# Redesigning a nanobody against MarR

The target is the bacterial regulatory protein MarR: MNQRYSIEKNTGFIIYRTALALRAALQRALKEQEFDITPEQYGILHLLREEEGLSQKQIGNILFKDKPNISRMLDALEKKSLIRRQAADRRRYSIFLTEEGKKLAEEILPLRLQLEAKAFNGISAGEKEMLESIANKIYGNIS

The starting nanobody, numbered sequentially along its chain: QVQLVESGGGLVQPGRSLRLSCAASGYISSNSIMAWYRQAPGKQRELVASITNQGYTYYADSVKGRFTISRDNGKNTVYLQMNSLKPEDTAVYYCNVRARNYWGQGTQVTVSS

All structures and binding effects here are computed rather than measured, and may be mistaken.

## Step 1: S50V+R98Y

Q: The binder's Ser50 in CDR2 grazes MarR's Pro110. Its Arg98 in CDR3 contacts target Gln33, Glu34 and Phe35 and forms a salt bridge with Glu107. Does S50V+R98Y retain, exceed or fall short of the starting design's predicted binding?

A: It falls short, and the start remains the incumbent. No reliable pose emerges, so the lost charge pair is only a possible cause.

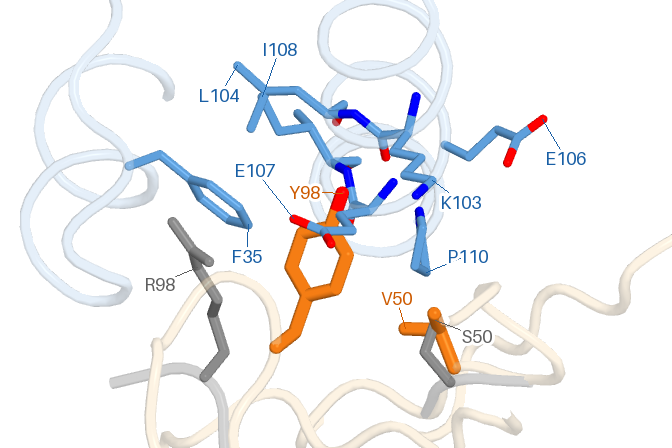
S50V+R98Y overlaid on the earlier pose, with old side chains gray, new ones orange, and target residues, including Phe35, Glu107 and Pro110, blue. Dashes in these pictures mark polar contacts in a single prediction; a bond that most other predictions lack is treated as absent in the text.

## Step 2: N31A+R98Y

Q: The binder's Asn31 in CDR1 hydrogen-bonds to target Glu32, while Arg98 pairs with target Glu107. Does predicted binding rise after N31A+R98Y?

A: No, it falls sharply, leaving the placement uncertain. Both variants with Tyr98 fare poorly, which casts suspicion on tyrosine without isolating it.

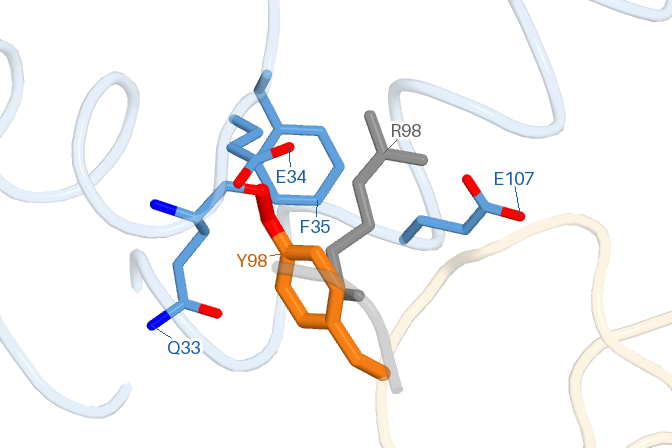
R98Y beside target Gln33, Glu34, Phe35 and Glu107.

## Step 3: S32L+N53K

Q: Ser32 in CDR1 brushes target Gln33, and Asn53 in CDR2 hydrogen-bonds to target Gln114. Is modelled binding better after S32L+N53K, or not?

A: Not better, but about the same, so the incumbent stays. Leu32 remains peripheral and Lys53 loses the hydrogen bond. New packing by binder Ala99 may offset this and losses elsewhere in CDR3.

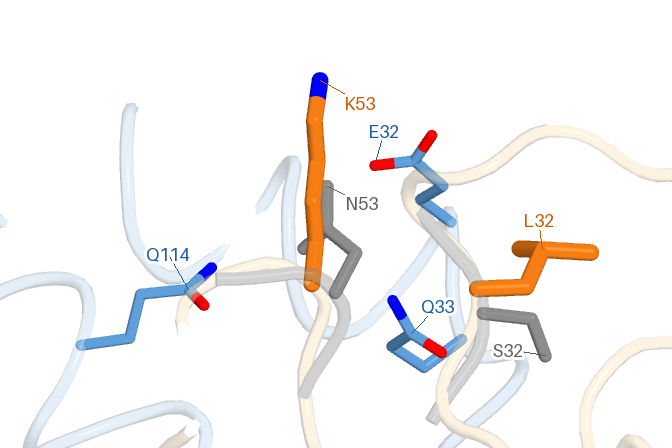
S32L+N53K near target Glu32, Gln33 and Gln114.

## Step 4: I33P+S50F

Q: Ile33 in CDR1 rests against target Gln33 and bonds to it through the backbone; Ser50 skims target Pro110. Is I33P+S50F expected to hold on as well as before?

A: No, far less well, with no dependable pose. Proline lacks a backbone hydrogen-bond donor and phenylalanine may be too bulky, so either could be responsible.

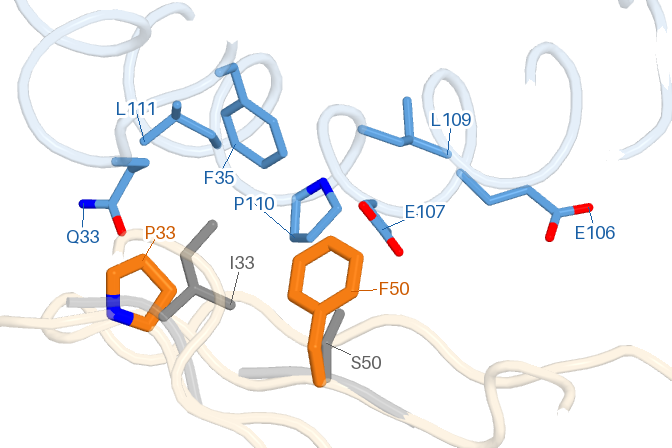
I33P+S50F overlaid on the earlier pose, near target Gln33, Glu107 and Pro110.

## Step 5: I33M+Q54S

Q: The binder's Ile33 meets target Gln33, and Gln54 in CDR2 bonds through its backbone to target Gln114. Does I33M+Q54S weaken or strengthen the predicted grip?

A: Neither, it is essentially unchanged, and the pair is not kept. Met33 additionally reaches target Phe35, Pro110 and Leu111, and Ser54 adds a hydrogen bond to target Gln114. These richer contacts leave the tie unexplained.

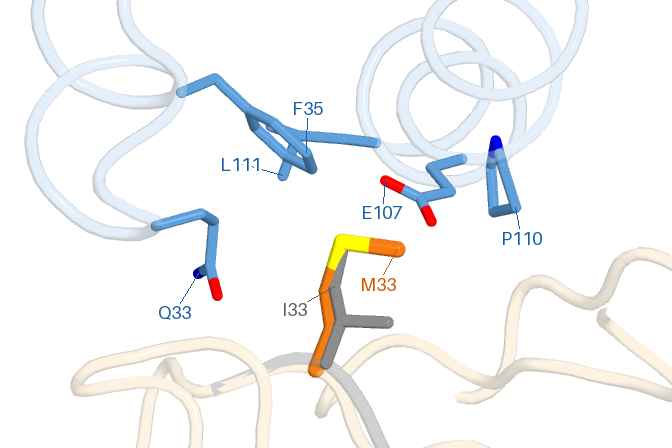
I33M among target Gln33, Phe35, Pro110 and Leu111.

## Step 6: N31S+T52K+Q54R

Q: The binder's Asn31 bonds to target Glu32. In CDR2, Thr52 lies against target Pro110 and, like Gln54, bonds to target Gln114. Which tag fits the prediction for N31S+T52K+Q54R: better, worse or tie?

A: Worse, by a wide margin, and without a trustworthy pose. A long lysine may not fit where threonine sits, although the changes cannot be separated.

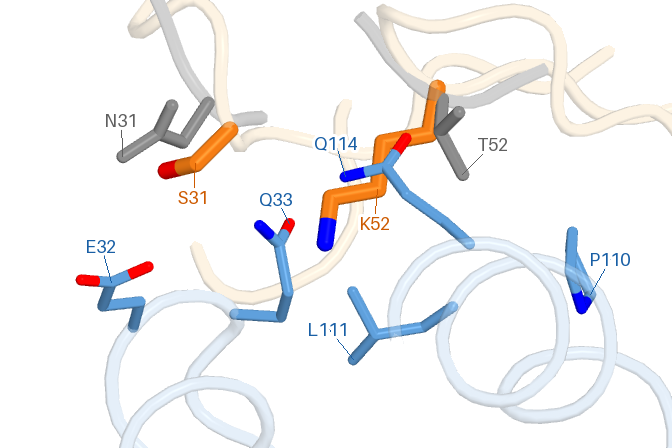
N31S+T52K overlaid on the earlier pose, near target Glu32, Pro110 and Gln114.

## Step 7: N31T+Y56F

Q: The binder's Asn31 bonds to target Glu32 and Gln33, and Tyr56 in CDR2 lies across target Leu113, Gln114 and Ala117. Does N31T+Y56F retain, exceed or fall short of the incumbent's computed binding?

A: It exceeds it and becomes the incumbent. Thr31 preserves the hydrogen bonds, while Phe56 also reaches target Pro110. This largely nonpolar helix face may prefer a ring without a hydroxyl, though Thr31 could contribute too.

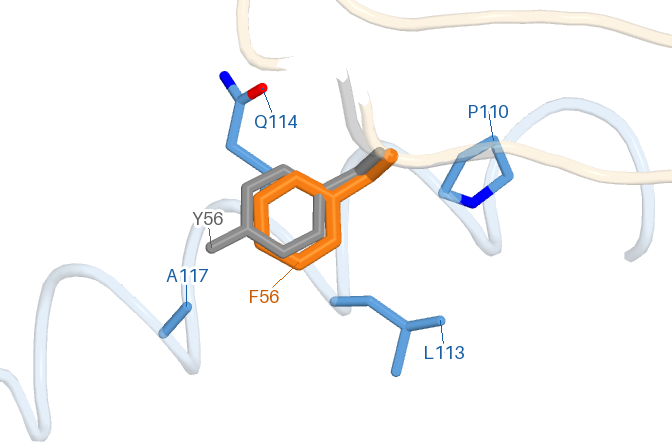
Y56F against target Pro110, Leu113, Gln114 and Ala117.

## Step 8: S50N+N53D

Q: The binder's Ser50 hardly reaches target Pro110, and Asn53 bonds to target Gln114. Does predicted binding rise after S50N+N53D?

A: Yes, it rises, and both changes carry forward. Asn50 hydrogen-bonds to the backbone of target Glu107 and presses against Pro110, while Asp53 only grazes target Gln114. Asparagine plausibly spans a gap that serine cannot.

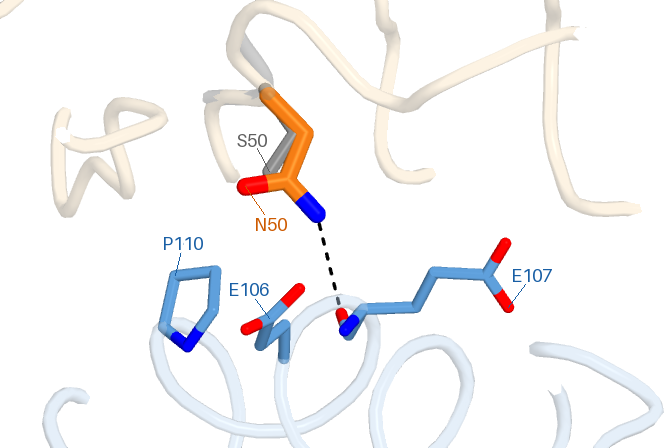
S50N beside target Glu106, Glu107 and Pro110.

## Step 9: D53E+Q54R+Y58R

Q: In CDR2, Asp53 and Gln54 sit by target Gln114, while Tyr58 hydrogen-bonds to target Glu106 and leans on Pro110. Is modelled binding better after D53E+Q54R+Y58R, or not?

A: It is much worse, with no convincing pose. Losing the tyrosine may matter, as may Arg54, which also appears in step 6.

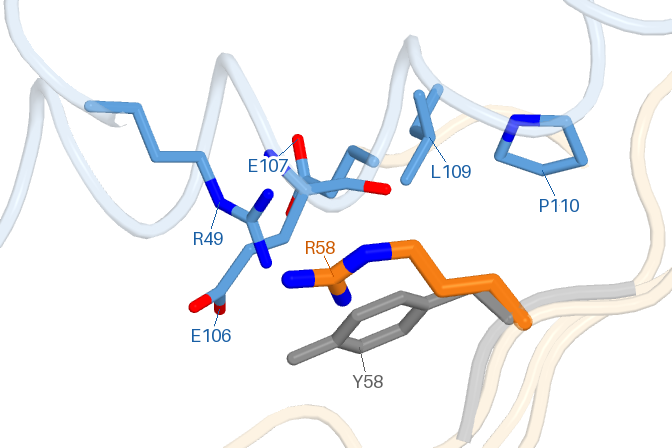
Y58R overlaid on the earlier pose, near target Arg49, Glu106 and Pro110.

## Step 10: Y58L+R98K

Q: The binder's Tyr58 bonds to target Glu106, and Arg98 bonds to the backbone of target Gln33 and Glu34. Is Y58L+R98K expected to hold on as well as the incumbent?

A: No, far less well. Leu58 still packs against the target helix and Lys98 pairs with target Glu107, but those hydrogen bonds vanish. The replacement contacts apparently cannot compensate.

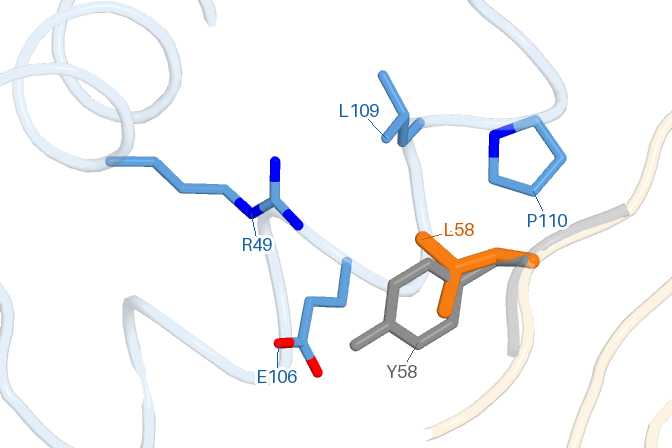
Y58L beside target Arg49, Glu106, Leu109 and Pro110.

## Step 11: I33M+N101K

Q: The binder's Ile33 now touches target Gln33 and Phe35, while Asn101 in CDR3 has no lasting contact. Does I33M+N101K weaken or strengthen the predicted grip?

A: It strengthens it, giving a new incumbent. Met33 extends to target Pro110 and Leu111. Lys101 forms a salt bridge with target Glu34, as does binder Arg98, which gives up its bonds to the target backbone. Since I33M only ties in step 5, the added charge may matter, though the background differs.

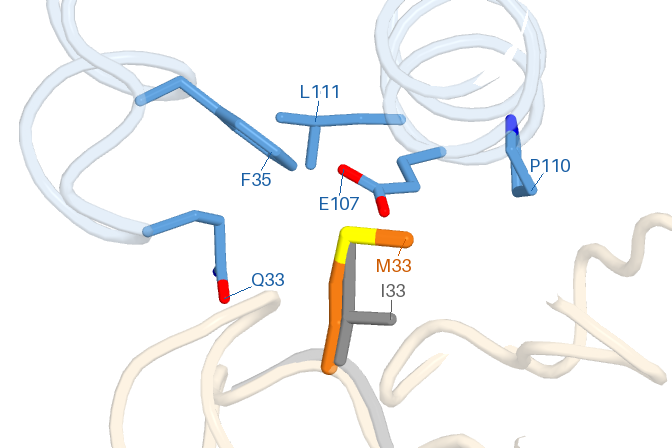
I33M with target Gln33, Phe35, Pro110 and Leu111.

## Step 12: S32F+R98L+K101R

Q: The binder's Ser32 skims target Gln33, while Arg98 and Lys101 both pair with target Glu34. Is the prediction for S32F+R98L+K101R better, worse or a tie?

A: Better, and all three are kept. Leu98 nestles against target Gln33 and Glu34, Arg101 maintains the salt bridge, and Phe32 stays marginal. One positive partner may be enough for that glutamate, but the contacts show no clear source of the gain.

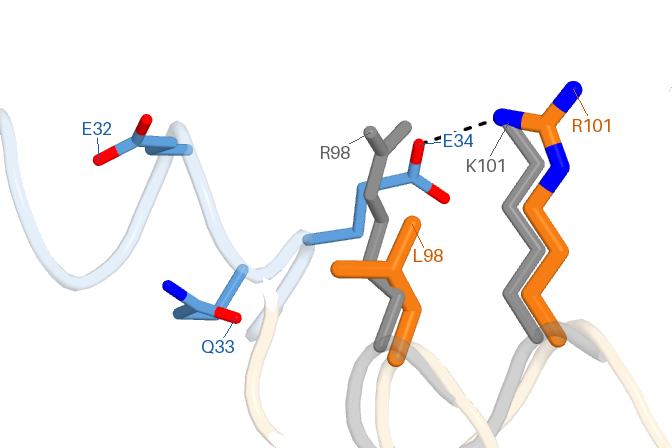
R98L+K101R beside target Glu32, Gln33 and Glu34.

## Step 13: T31N+M33I+L98R

Q: The binder's Thr31 bonds to target Glu32, Met33 reaches target Pro110 and Leu111, and Leu98 rests on target Gln33 and Glu34. Does T31N+M33I+L98R retain, exceed or fall short of the incumbent's computed binding?

A: It falls far short. Asn31 misses the bond to target Glu32, and Ile33 no longer reaches target Pro110 or Leu111. These losses probably outweigh Arg98's restored salt bridge.

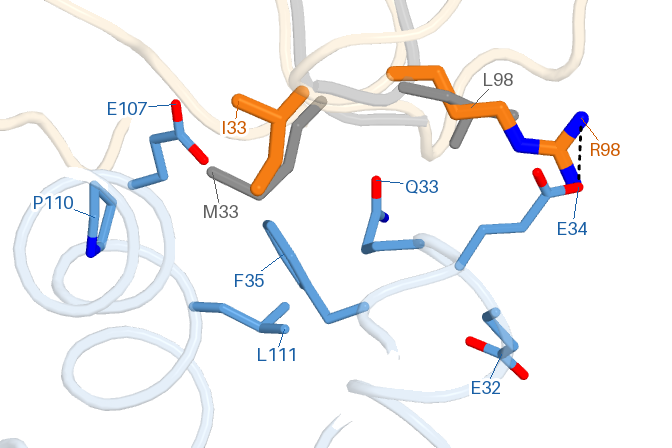
M33I+L98R among target Gln33, Glu34, Pro110 and Leu111.

## Step 14: N50S+F56L

Q: The binder's Asn50 bonds to the backbone of target Glu107, and Phe56 covers the target helix from Pro110 to Ala117. Does predicted binding rise after N50S+F56L?

A: No, it falls steeply. Ser50 merely brushes target Pro110, as Leu56 does target Gln114. Both smaller side chains seem to lack the necessary reach.

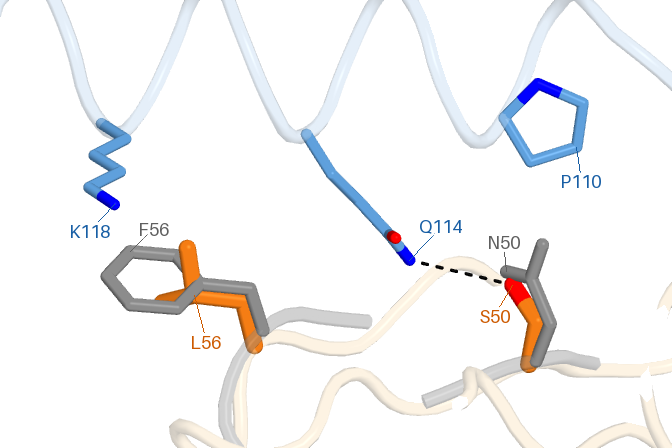
N50S+F56L near target Pro110, Gln114 and Lys118, with the old binder overlaid on the new pose.

## Step 15: S29Q+F56G

Q: Ser29 in CDR1 grazes target Glu32, and Phe56 lies on target Pro110, Leu113, Gln114 and Ala117. Is modelled binding better after S29Q+F56G, or not?

A: It is far worse. Gln29 stays peripheral, while Gly56 gives up nearly all the packing. Together with step 14, this suggests the ring is important.

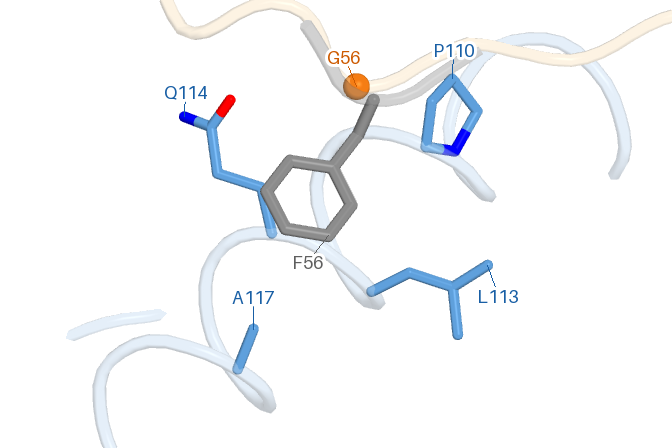
F56G opposite target Pro110, Leu113, Gln114 and Ala117.

## Step 16: T31F+R100H

Q: The binder's Thr31 bonds to target Glu32 and Gln33, and Arg100 in CDR3 forms salt bridges with target Glu100 and Glu107. Is T31F+R100H expected to hold on as well as before?

A: No, much less well. Phe31 makes no stable contact, and His100 hydrogen-bonds to target Glu107 without either salt bridge. Shorter and mostly neutral, histidine is probably a poor substitute here, though both losses may count.

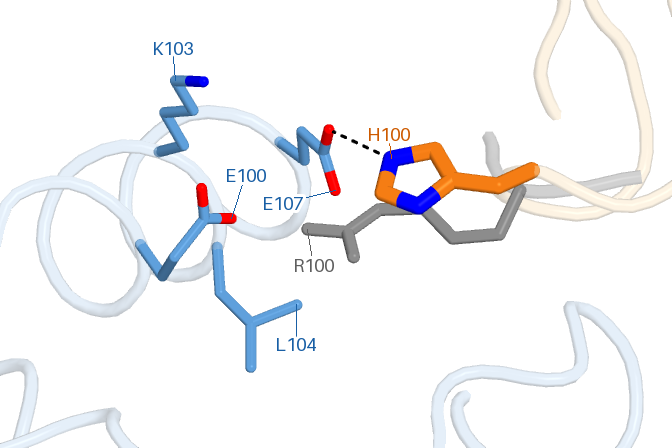
R100H among target Glu100, Lys103, Leu104 and Glu107.

## Step 17: T31S+F32S

Q: The binder's Thr31 bonds to target Glu32 and Gln33, which its neighbor Phe32 only skims. Does T31S+F32S weaken or strengthen the predicted grip?

A: Neither, it is essentially unchanged, and the incumbent stays. Ser31 keeps the backbone bond to target Gln33 but loses the bond to Glu32, and Ser32 remains marginal. Neither that lost bond nor the Phe32 ring appears essential.

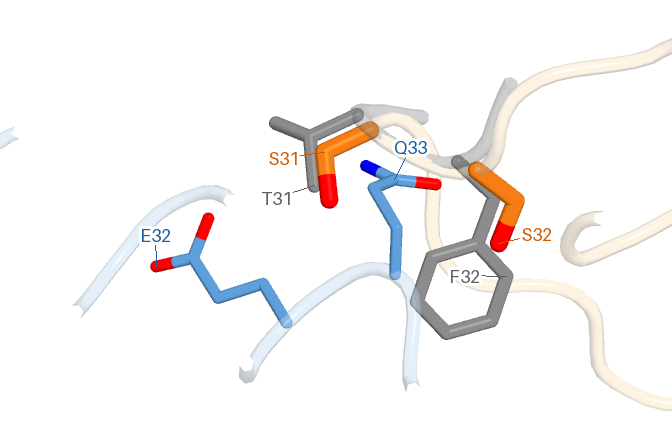
T31S+F32S beside target Glu32 and Gln33.

## What MarR wants from a binder

The best design comes from step 12, carries N31T+S32F+I33M+S50N+N53D+Y56F+R98L+N101R, and is predicted to bind far better than the start.

Its sequence: QVQLVESGGGLVQPGRSLRLSCAASGYISSTFMMAWYRQAPGKQRELVANITDQGFTYYADSVKGRFTISRDNGKNTVYLQMNSLKPEDTAVYYCNVLARRYWGQGTQVTVSS

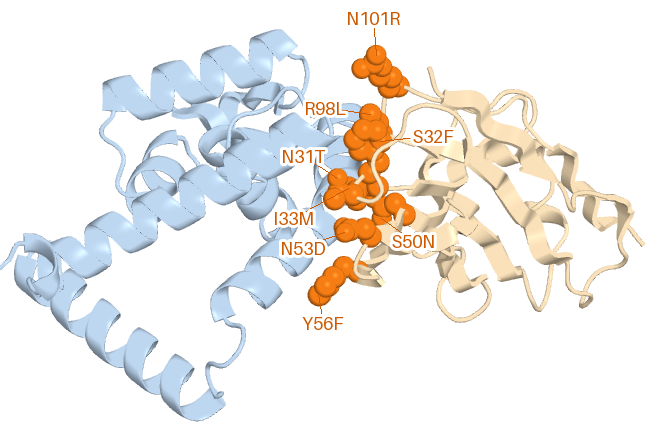
The final complex, with MarR pale blue, the nanobody pale orange, and side chains that differ from the start as orange spheres.

Along the target helix from Glu106 to Ala117, the predictions favor aromatic packing supported by hydrogen bonds. The binder's Phe56 and Tyr58 supply the rings, while its Asn50, Thr52, Asp53 and Gln54 supply polar contacts. Framework Tyr37 and Leu47 also meet this helix, and the binder's long, flexible Met33 spans from it to target Gln33.

Near MarR's glutamates, the predictions favor well-placed positive charge: binder Arg100 for target Glu100 and Glu107, and arginine or lysine at binder position 101 for target Glu34. With those present, leucine suits binder position 98. A small polar residue suits binder position 31, while position 32 is tolerant.

The predictions argue against shrinking the binder's Phe56 or replacing its Tyr58 or Arg100. Phe31, Pro33, Val50, Phe50, Lys52, Arg54 and Tyr98 in the binder also appear only in poorer variants, although each comes with other changes, so individual blame remains an inference.